# Refining a minibinder against ribonuclease VapC

The target was ribonuclease VapC from Methylocystis heyeri.

Target sequence: MLTPFVVDASFAASWFLPDEANPATTALGRQAAREPPLMPSLFLHEMRSLFVMAARRGRGSKDDMLQQLDVVEKLYGKHAGSGDGLAIARLAFKHNLTSYDATYLALALDHEAPLATLDKALAAAAKAEGVTVLGPLGAS

Starting binder: SEEEIKERLQKALYRLMDVVIVSKFATPEIKELIKELLKLLDKIEAGDDDALDAFIEVVEKLEEAVKQ

Predicted structure:
Amino acid sequence: MLTPFVVDASFAASWFLPDEANPATTALGRQAAREPPLMPSLFLHEMRSLFVMAARRGRGSKDDMLQQLDVVEKLYGKHAGSGDGLAIARLAFKHNLTSYDATYLALALDHEAPLATLDKALAAAAKAEGVTVLGPLGAS
Amino acid sequence: SEEEIKERLQKALYRLMDVVIVSKFATPEIKELIKELLKLLDKIEAGDDDALDAFIEVVEKLEEAVKQ
């Protein structure tokens, strides 16, 4: 039985955006299809921005990006909340993270769950907190 | 029952996610099948119970399309 993991937008983008295909994340995407990962409410806001910006940058048509986003919204419309603001801020200061990145780290700590991220700063902070990092940045 | 419908839908959504991750919307056929699936999901959400059987059939077509 696989334990749910926290996924951030950088990692999930590799699952849904055609030009971000990454074999190193595919196995976890297949796992996420069977048991939904954990994500904060911030996740959907970031995914919306990613798809809008991808269309604006010519990485696919507006219709294609809306179709992909519609799939994301239908699969991951439920989330684990927004977290404890002070705990998030303390992690952001401690590790020199954005509050957005610190939100994902805080969720992983709260659930004692591993974290899937392609963001190097977030991965380093997670390792420093004893959080297992999944995917290519977790290899040591 | 309503519980059986929810379970069948949940399993079918997992199959859809698996195909989406593998295919990355790669071909016009895959895009059209996914568009049909999204419309069927709207119908299921609106209470059209027959749309669930149709949804599962289209997921099977999508899985076959990805094998090519």
């Amino acid at each position: 039985m696989l334990t749910p993991f926290v996924v951030d937008a950088s990692f999930a983008a590799s699952w849904f955006l055609p030009d971000e295909a990454n074999p190193a994340t595919t196995a976890l995407g297949r796992q996420a299809a069977r048991e939904p990962p954990l994500m904060p409410s911030l996740f959907l806001h970031e995914m919306r921005s990613l798809f809008v910006m991808a269309a604006r940058r010519g990485r696919g048509s507006k219709d294609d990006m809306l179709q992909q986003l519609d799939v994301v919204e239908k699969l991951y419309g439920k989330h684990a909340g927004s977290g404890d603001g002070l705990a998030i801020a303390r992690l952001a200061f401690k590790h020199n993270l954005t509050s957005y990145d610190a939100t994902y780290l805080a969720l992983a700590l709260d659930h004692e769950a591993p974290l899937a991220t392609l963001d190097k700063a977030l991965a380093a902070a997670a390792k420093a907190e004893g959080v297992t990092v999944l995917g290519p940045l977790g290899a040591s | 029952s309503e519980e059986e419908i929810k379970e069948r839908l949940q399993k079918a959504l997992y199959r859809l996610m698996d195909v989406v991750i593998v295919s990355k919307f790669a071909t016009p056929e895959i895009k059209e099948l996914i568009k049909e699936l999204l419309k069927l999901l709207d119908k299921i959400e609106a209470g059209d119970d027959d749309a669930l059987d149709a949804f599962i059939e289209v997921v099977e077509k999508l899985e076959e399309a990805v094998k090519q």

All structures, and all judgments of whether a replacement helped or harmed binding, were computed rather than measured.

## The binder's loop and second helix

The first mutant combined Lys24Arg and Leu38Asp. Lys24, in the loop, had hydrogen-bonded to the backbone of target Trp15, while Leu38, in helix 2, had rested against target Asp70, Val71 and Lys74. Against the starting design, the pair was predicted to make a far poorer binder. No reliable binding mode emerged, possibly because a carboxylate had displaced a nonpolar group beside the target's acidic Asp70.

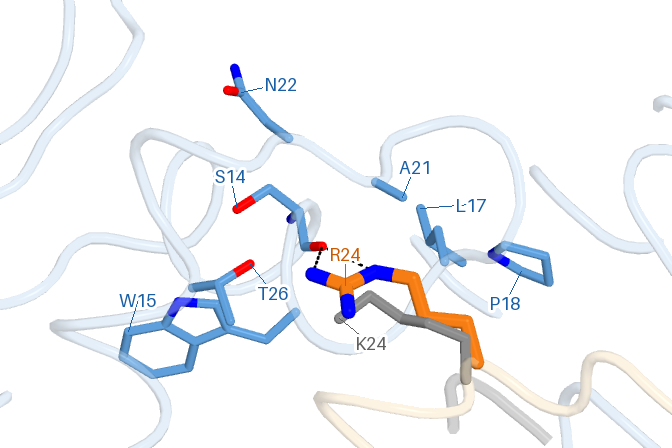
Lys24Arg near target Trp15, Pro18 and Ala21, with the old side chain gray, the new one orange and target residues blue. Throughout, dashed lines are the polar contacts of just the one model drawn; a bond that most other predictions lack is treated as absent in the text.

The next mutant carried Asp18Glu, Phe25Tyr, Ile34Val and Lys35Arg. Asp18, in helix 1, had formed a salt bridge with target Arg30; Phe25 and Ile34 had touched target Gln67, which Lys35 only grazed. Per the model, affinity probably changed little. Glu18 bridged to target Arg30 and Arg34, Val34 kept target Gln67, and Tyr25 lost it. These conservative replacements apparently preserved the essential chemistry, and the starting design remained the current lead.

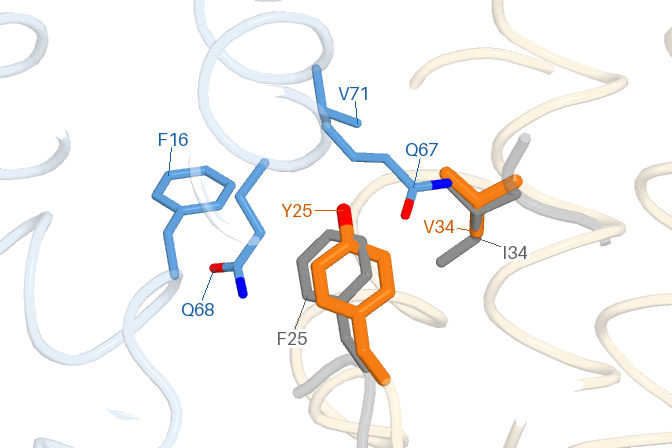
Phe25Tyr and Ile34Val near target Gln67 and Gln68.

Asp18Ser, Ile34Phe, Leu38Ile and Asp42Thr replaced the acids paired with target Arg30 and Lys74, along with side chains lying against target Gln67 and Val71. This mutant was flagged as probably far looser than the current lead. Its placement was uncertain, and either lost salt bridges or reshaped packing could have been responsible.

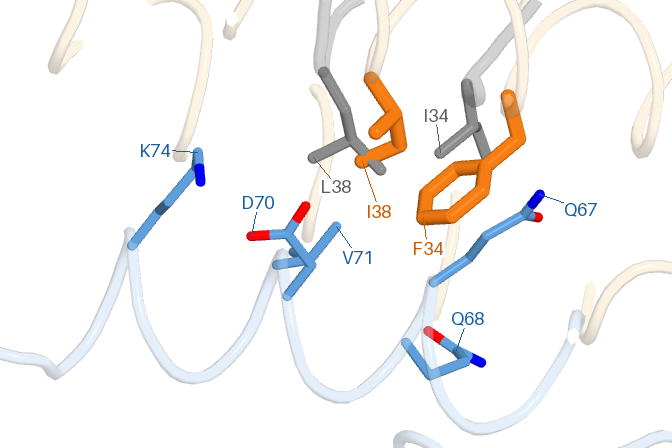
Leu38Ile and Ile34Phe near target Gln67, Asp70 and Val71.

## Both helices and the turn between them

Tyr14Ser removed a helix 1 ring that had lain across target Ala33, Arg34 and Pro36. Relative to the current lead, predicted affinity was raised. Ser14 hydrogen-bonded to the backbone of target Ala33, suggesting that a small polar group suited this spot better than a bulky ring. The mutant became the current lead.

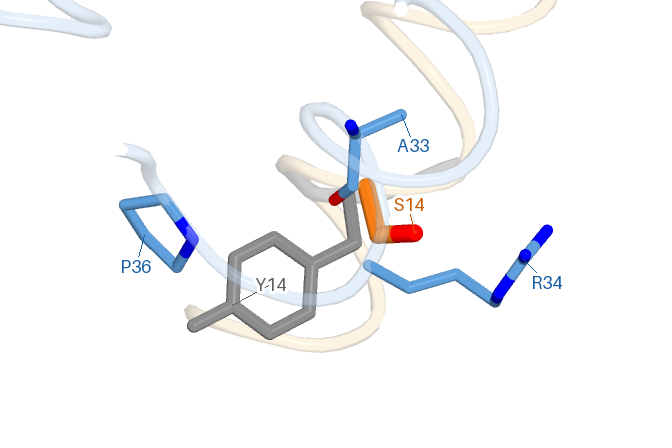
Tyr14Ser beside target Ala33, Arg34 and Pro36.

Ile21Leu, Lys31Gly, Leu38Asn and Glu45Val came next. Ile21 had touched target Gly29, Lys31 had paired with target Asp64, and Leu38 had covered target Val71; Glu45 had no steady partner. The expectation was that binding weakened greatly. No dependable complex was modelled, perhaps because glycine removed a salt bridge and destabilized helix 2 while asparagine gave up nonpolar contact.

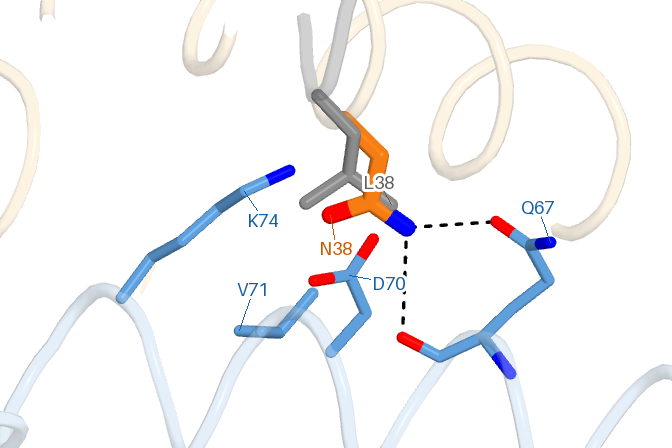
Leu38Asn near target Asp70, Val71 and Lys74.

Another mutant revisited those helix 2 sites with Lys31Pro, Leu38His and Glu45Arg, adding Asp18Gly at the partner of target Arg30. With these replacements, the binder's modelled hold loosened sharply, and its position could not be settled. Glycine and proline both tend to disrupt helices, which may have compounded the loss of charge pairs.

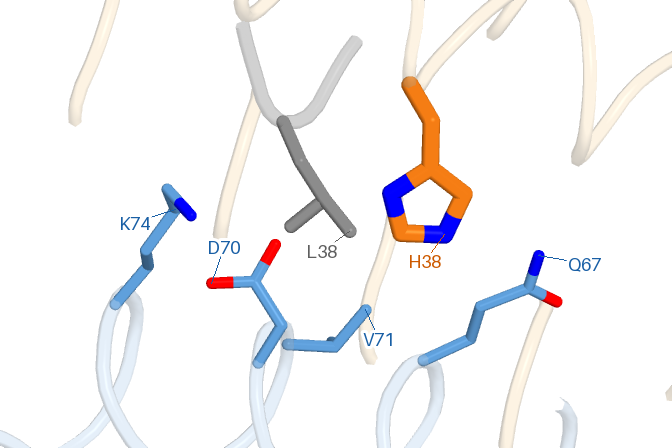
Leu38His near target Asp70, Val71 and Lys74.

Lys24Arg was then made alone, where lysine had bonded to the backbone of target Trp15 and touched target Leu17, Pro18 and Ala21. It was predicted to leave the binder about as good as the current lead, and was not kept. Arg24 bonded to the backbone of target Ser14 instead, apparently an even exchange. This pointed to Leu38Asp as the likelier cause of the first mutant's decline.

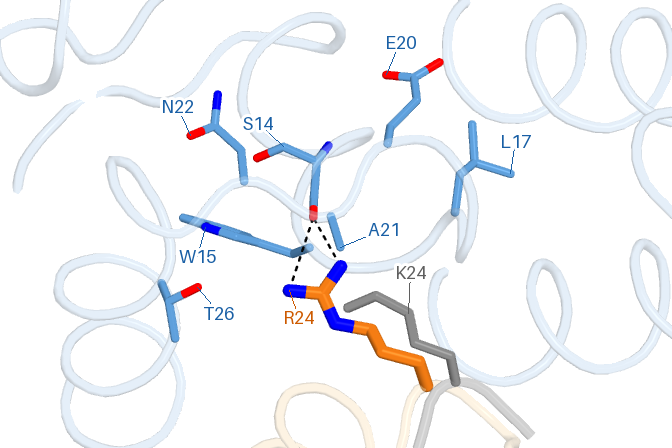
Lys24Arg near target Ser14, Trp15 and Ala21.

Leu13Glu and Asp18Glu altered helix 1 residues facing target Leu75 and Arg30, respectively. Per the model, the pair probably boosted affinity. Both glutamates kept those partners, while binder Leu16 gained contact with target Leu75, and binder Met17 and Val20 with target Val71. The helix may have settled better against this nonpolar patch, although neither replacement could be credited alone. Both were carried forward.

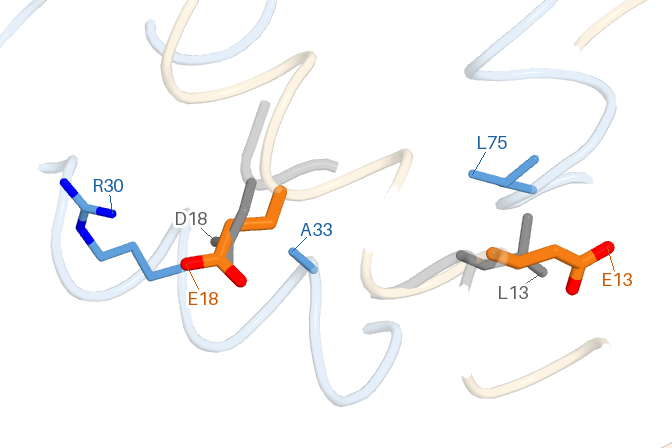
Leu13Glu and Asp18Glu with target Arg30, Ala33 and Leu75.

## The nonpolar patch and its flanking salt bridges

Leu16Ser, Glu18Asp, Val20Ile and Phe25Trp were made together. On the target, Leu16 had touched Leu75, Glu18 had paired with Arg30, Val20 had met Phe16 and Val71, and Phe25 had met Gln67 and Gln68. The prediction flagged this mutant as probably looser than the current lead. Asp18 kept the salt bridge and Trp25 reached target Val71, but Ser16 scarcely met target Leu75 and Ile20 lost target Phe16. Poorer nonpolar packing along helix 1 was a plausible cause.

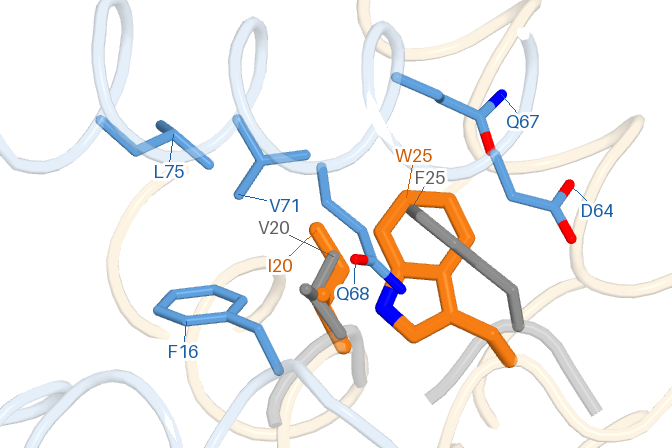
Phe25Trp and Val20Ile near target Phe16, Gln68 and Val71.

Phe25His, Lys31Asn, Ile34Leu and Leu38Trp changed residues that had lined the target helix from Asp64 to Val71. Relative to the current lead, computed affinity was greatly lowered. With no trustworthy arrangement to inspect, crowding by tryptophan and loss of the lysine's charge remained conjectures.

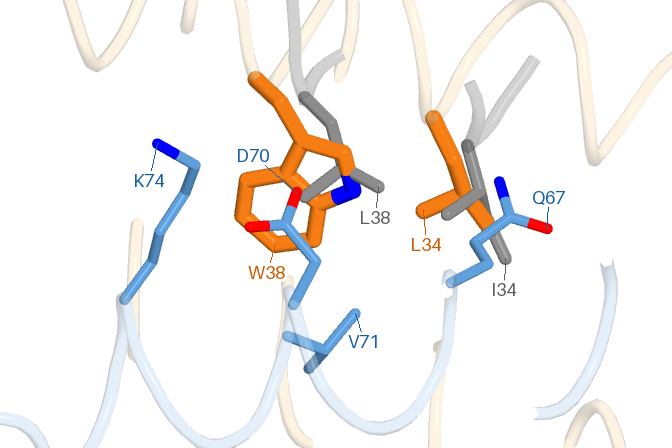
Leu38Trp and Ile34Leu near target Gln67, Asp70 and Val71.

The following mutant carried Met17Phe, Glu18Ile, Lys31Ala and Asp42Asn. Met17 had nestled among target Phe16, Ala33, Val71, Leu75 and Tyr76, and the others had formed salt bridges with target Arg30, Asp64 and Lys74. Binding was expected to weaken severely. The model found no convincing fit; a rigid ring may have suited the methionine's niche poorly, but the missing charges could equally have mattered.

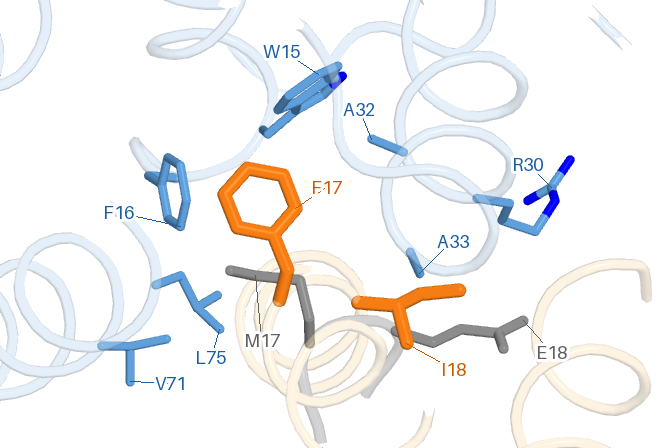
Met17Phe and Glu18Ile near target Phe16, Arg30 and Leu75.

Glu3Ala, Leu16Met, Glu18Asp and Ala26Gly followed. Leu16 had touched target Leu75 and Glu18 target Arg30, whereas Glu3 and Ala26 had made no lasting contact. With this set, the predicted hold on the target tightened. Met16 kept its partner, and Asp18 both paired with and lay against target Arg30. In the loop, binder Lys24 gained target Phe16 and Leu17, and binder Phe25 also reached that leucine. Glycine may have let the loop settle closer, though its effect was not isolated. All four replacements passed into the current lead.

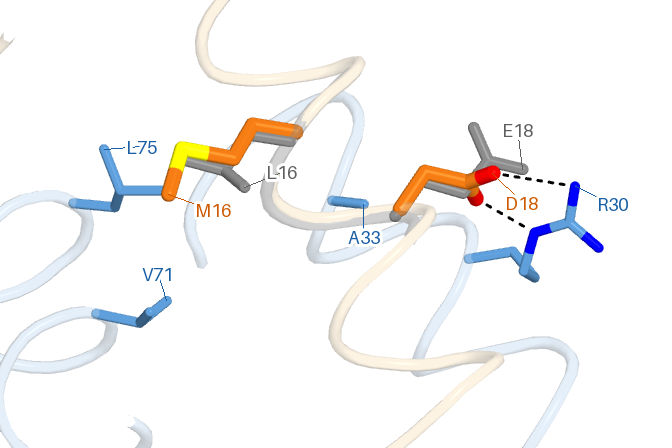
Glu18Asp and Leu16Met with target Arg30, Val71 and Leu75.

## The loop and the borders of the interface

Phe25Gly and Ile44Tyr replaced a ring lodged among target Leu17, Pro18, Gly60, Asp64, Met65 and Gln68, and an isoleucine with no regular partner. Against the current lead, the mutant was predicted to be a poorer binder. Gly25 only brushed the target, Tyr44 found no steady contact, and binder Lys24 lost its bond to target Trp15. The ring had probably helped to seat the whole loop.

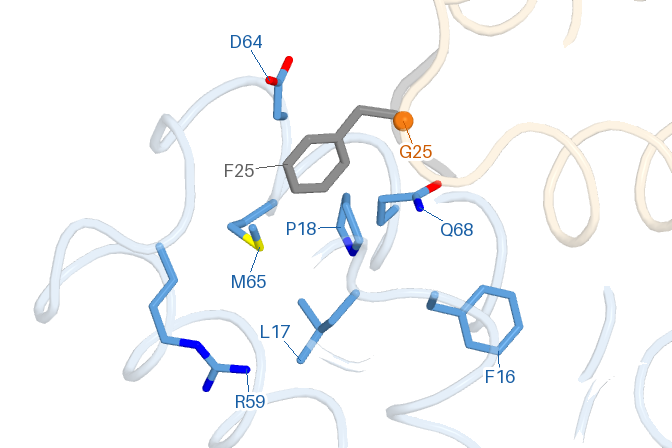
Phe25Gly near target Leu17, Pro18, Met65 and Gln68.

Ser14Leu and Lys31Arg replaced a serine bonded to the backbone of target Ala33 and Arg34, and the lysine paired with target Asp64. Per the model, they probably lowered affinity a great deal. Leu14 lay along target Ala33 to Pro36 without those hydrogen bonds, while Arg31 kept a backbone bond to target Gln67 but lost the salt bridge. Added packing apparently could not repay the lost polar interactions.

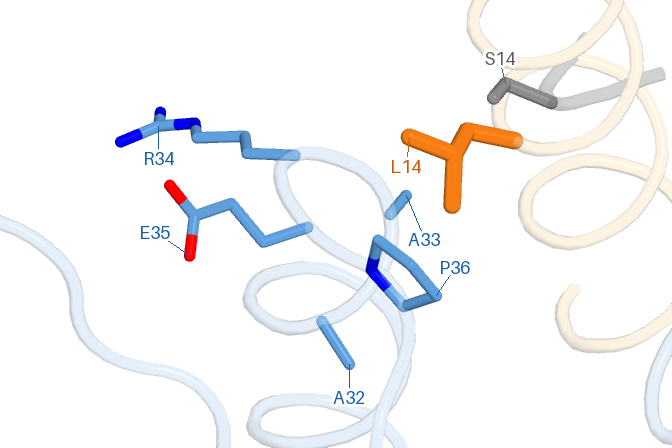
Ser14Leu beside target Ala33, Arg34, Glu35 and Pro36.

Val20Thr, Lys35Glu, Leu38Ile and Leu41Met changed residues adjoining target Phe16, Gln67, Val71 and Lys74, respectively. The calculation flagged the mutant as probably much looser than the current lead. Its contacts could not be assigned reliably, but a hydroxyl in the nonpolar patch or a β-branched side chain at binder position 38 might have spoiled the fit.

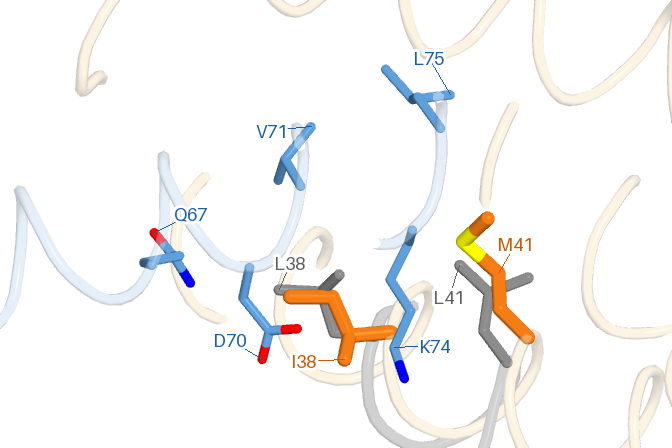
Leu38Ile and Leu41Met near target Asp70, Val71 and Lys74.

Lys35Met replaced a helix 2 residue that had only skimmed target Gln67. Relative to the current lead, predicted affinity was lowered. Met35 made equally slight contact, so the local packing offered no explanation, although binder Lys24 and Phe25 both lost touch with target Leu17.

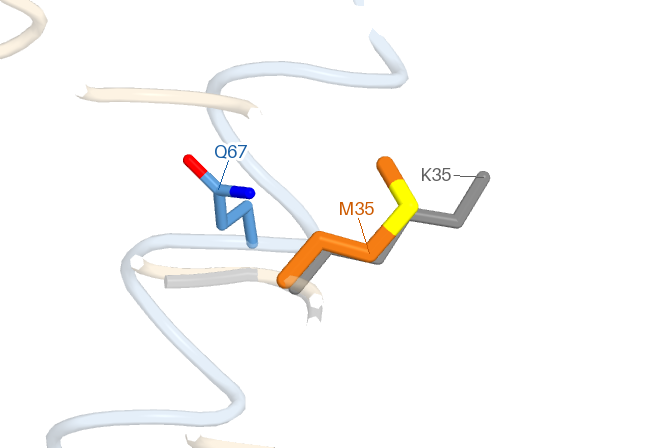
Lys35Met beside target Gln67.

## The whole interface

The best design carried Glu3Ala, Leu13Glu, Tyr14Ser, Leu16Met and Ala26Gly, with position 18 restored to aspartate. It was predicted to bind far better than the starting design, through a confidently modelled interface in which binder Glu13 also paired with target Lys78.

Final binder: SEAEIKERLQKAESRMMDVVIVSKFGTPEIKELIKELLKLLDKIEAGDDDALDAFIEVVEKLEEAVKQ

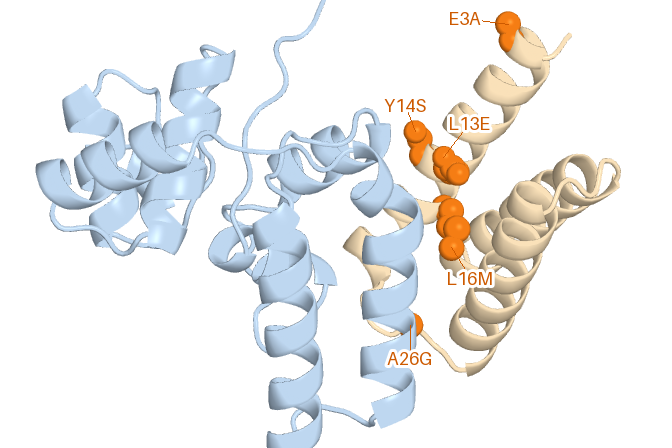
The final complex, with the target pale blue, the binder pale orange and side chains that differ from the start as orange spheres.

The predictions favored a nonpolar face on helix 1, with Met16, Met17, Val20 and Ile21 covering target Phe16, Val71 and Leu75. Around it they favored a small hydrogen-bonding residue at binder position 14, acids at 13, 18 and 42 opposite target Lys78, Arg30 and Lys74, and lysine at 31 opposite target Asp64. The preferred loop held lysine or arginine at 24, phenylalanine at 25 and possibly glycine at 26. Many of these preferences were inferred from combined replacements.

The predictions argued against stripping the ring from position 25, removing salt bridges, putting glycine or proline in the helices, or exchanging Lys35 for methionine. Most consistently, they favored keeping binder Leu38 against target Asp70 and Val71: although it was never replaced alone, every mutant that lacked it was predicted to bind far worse.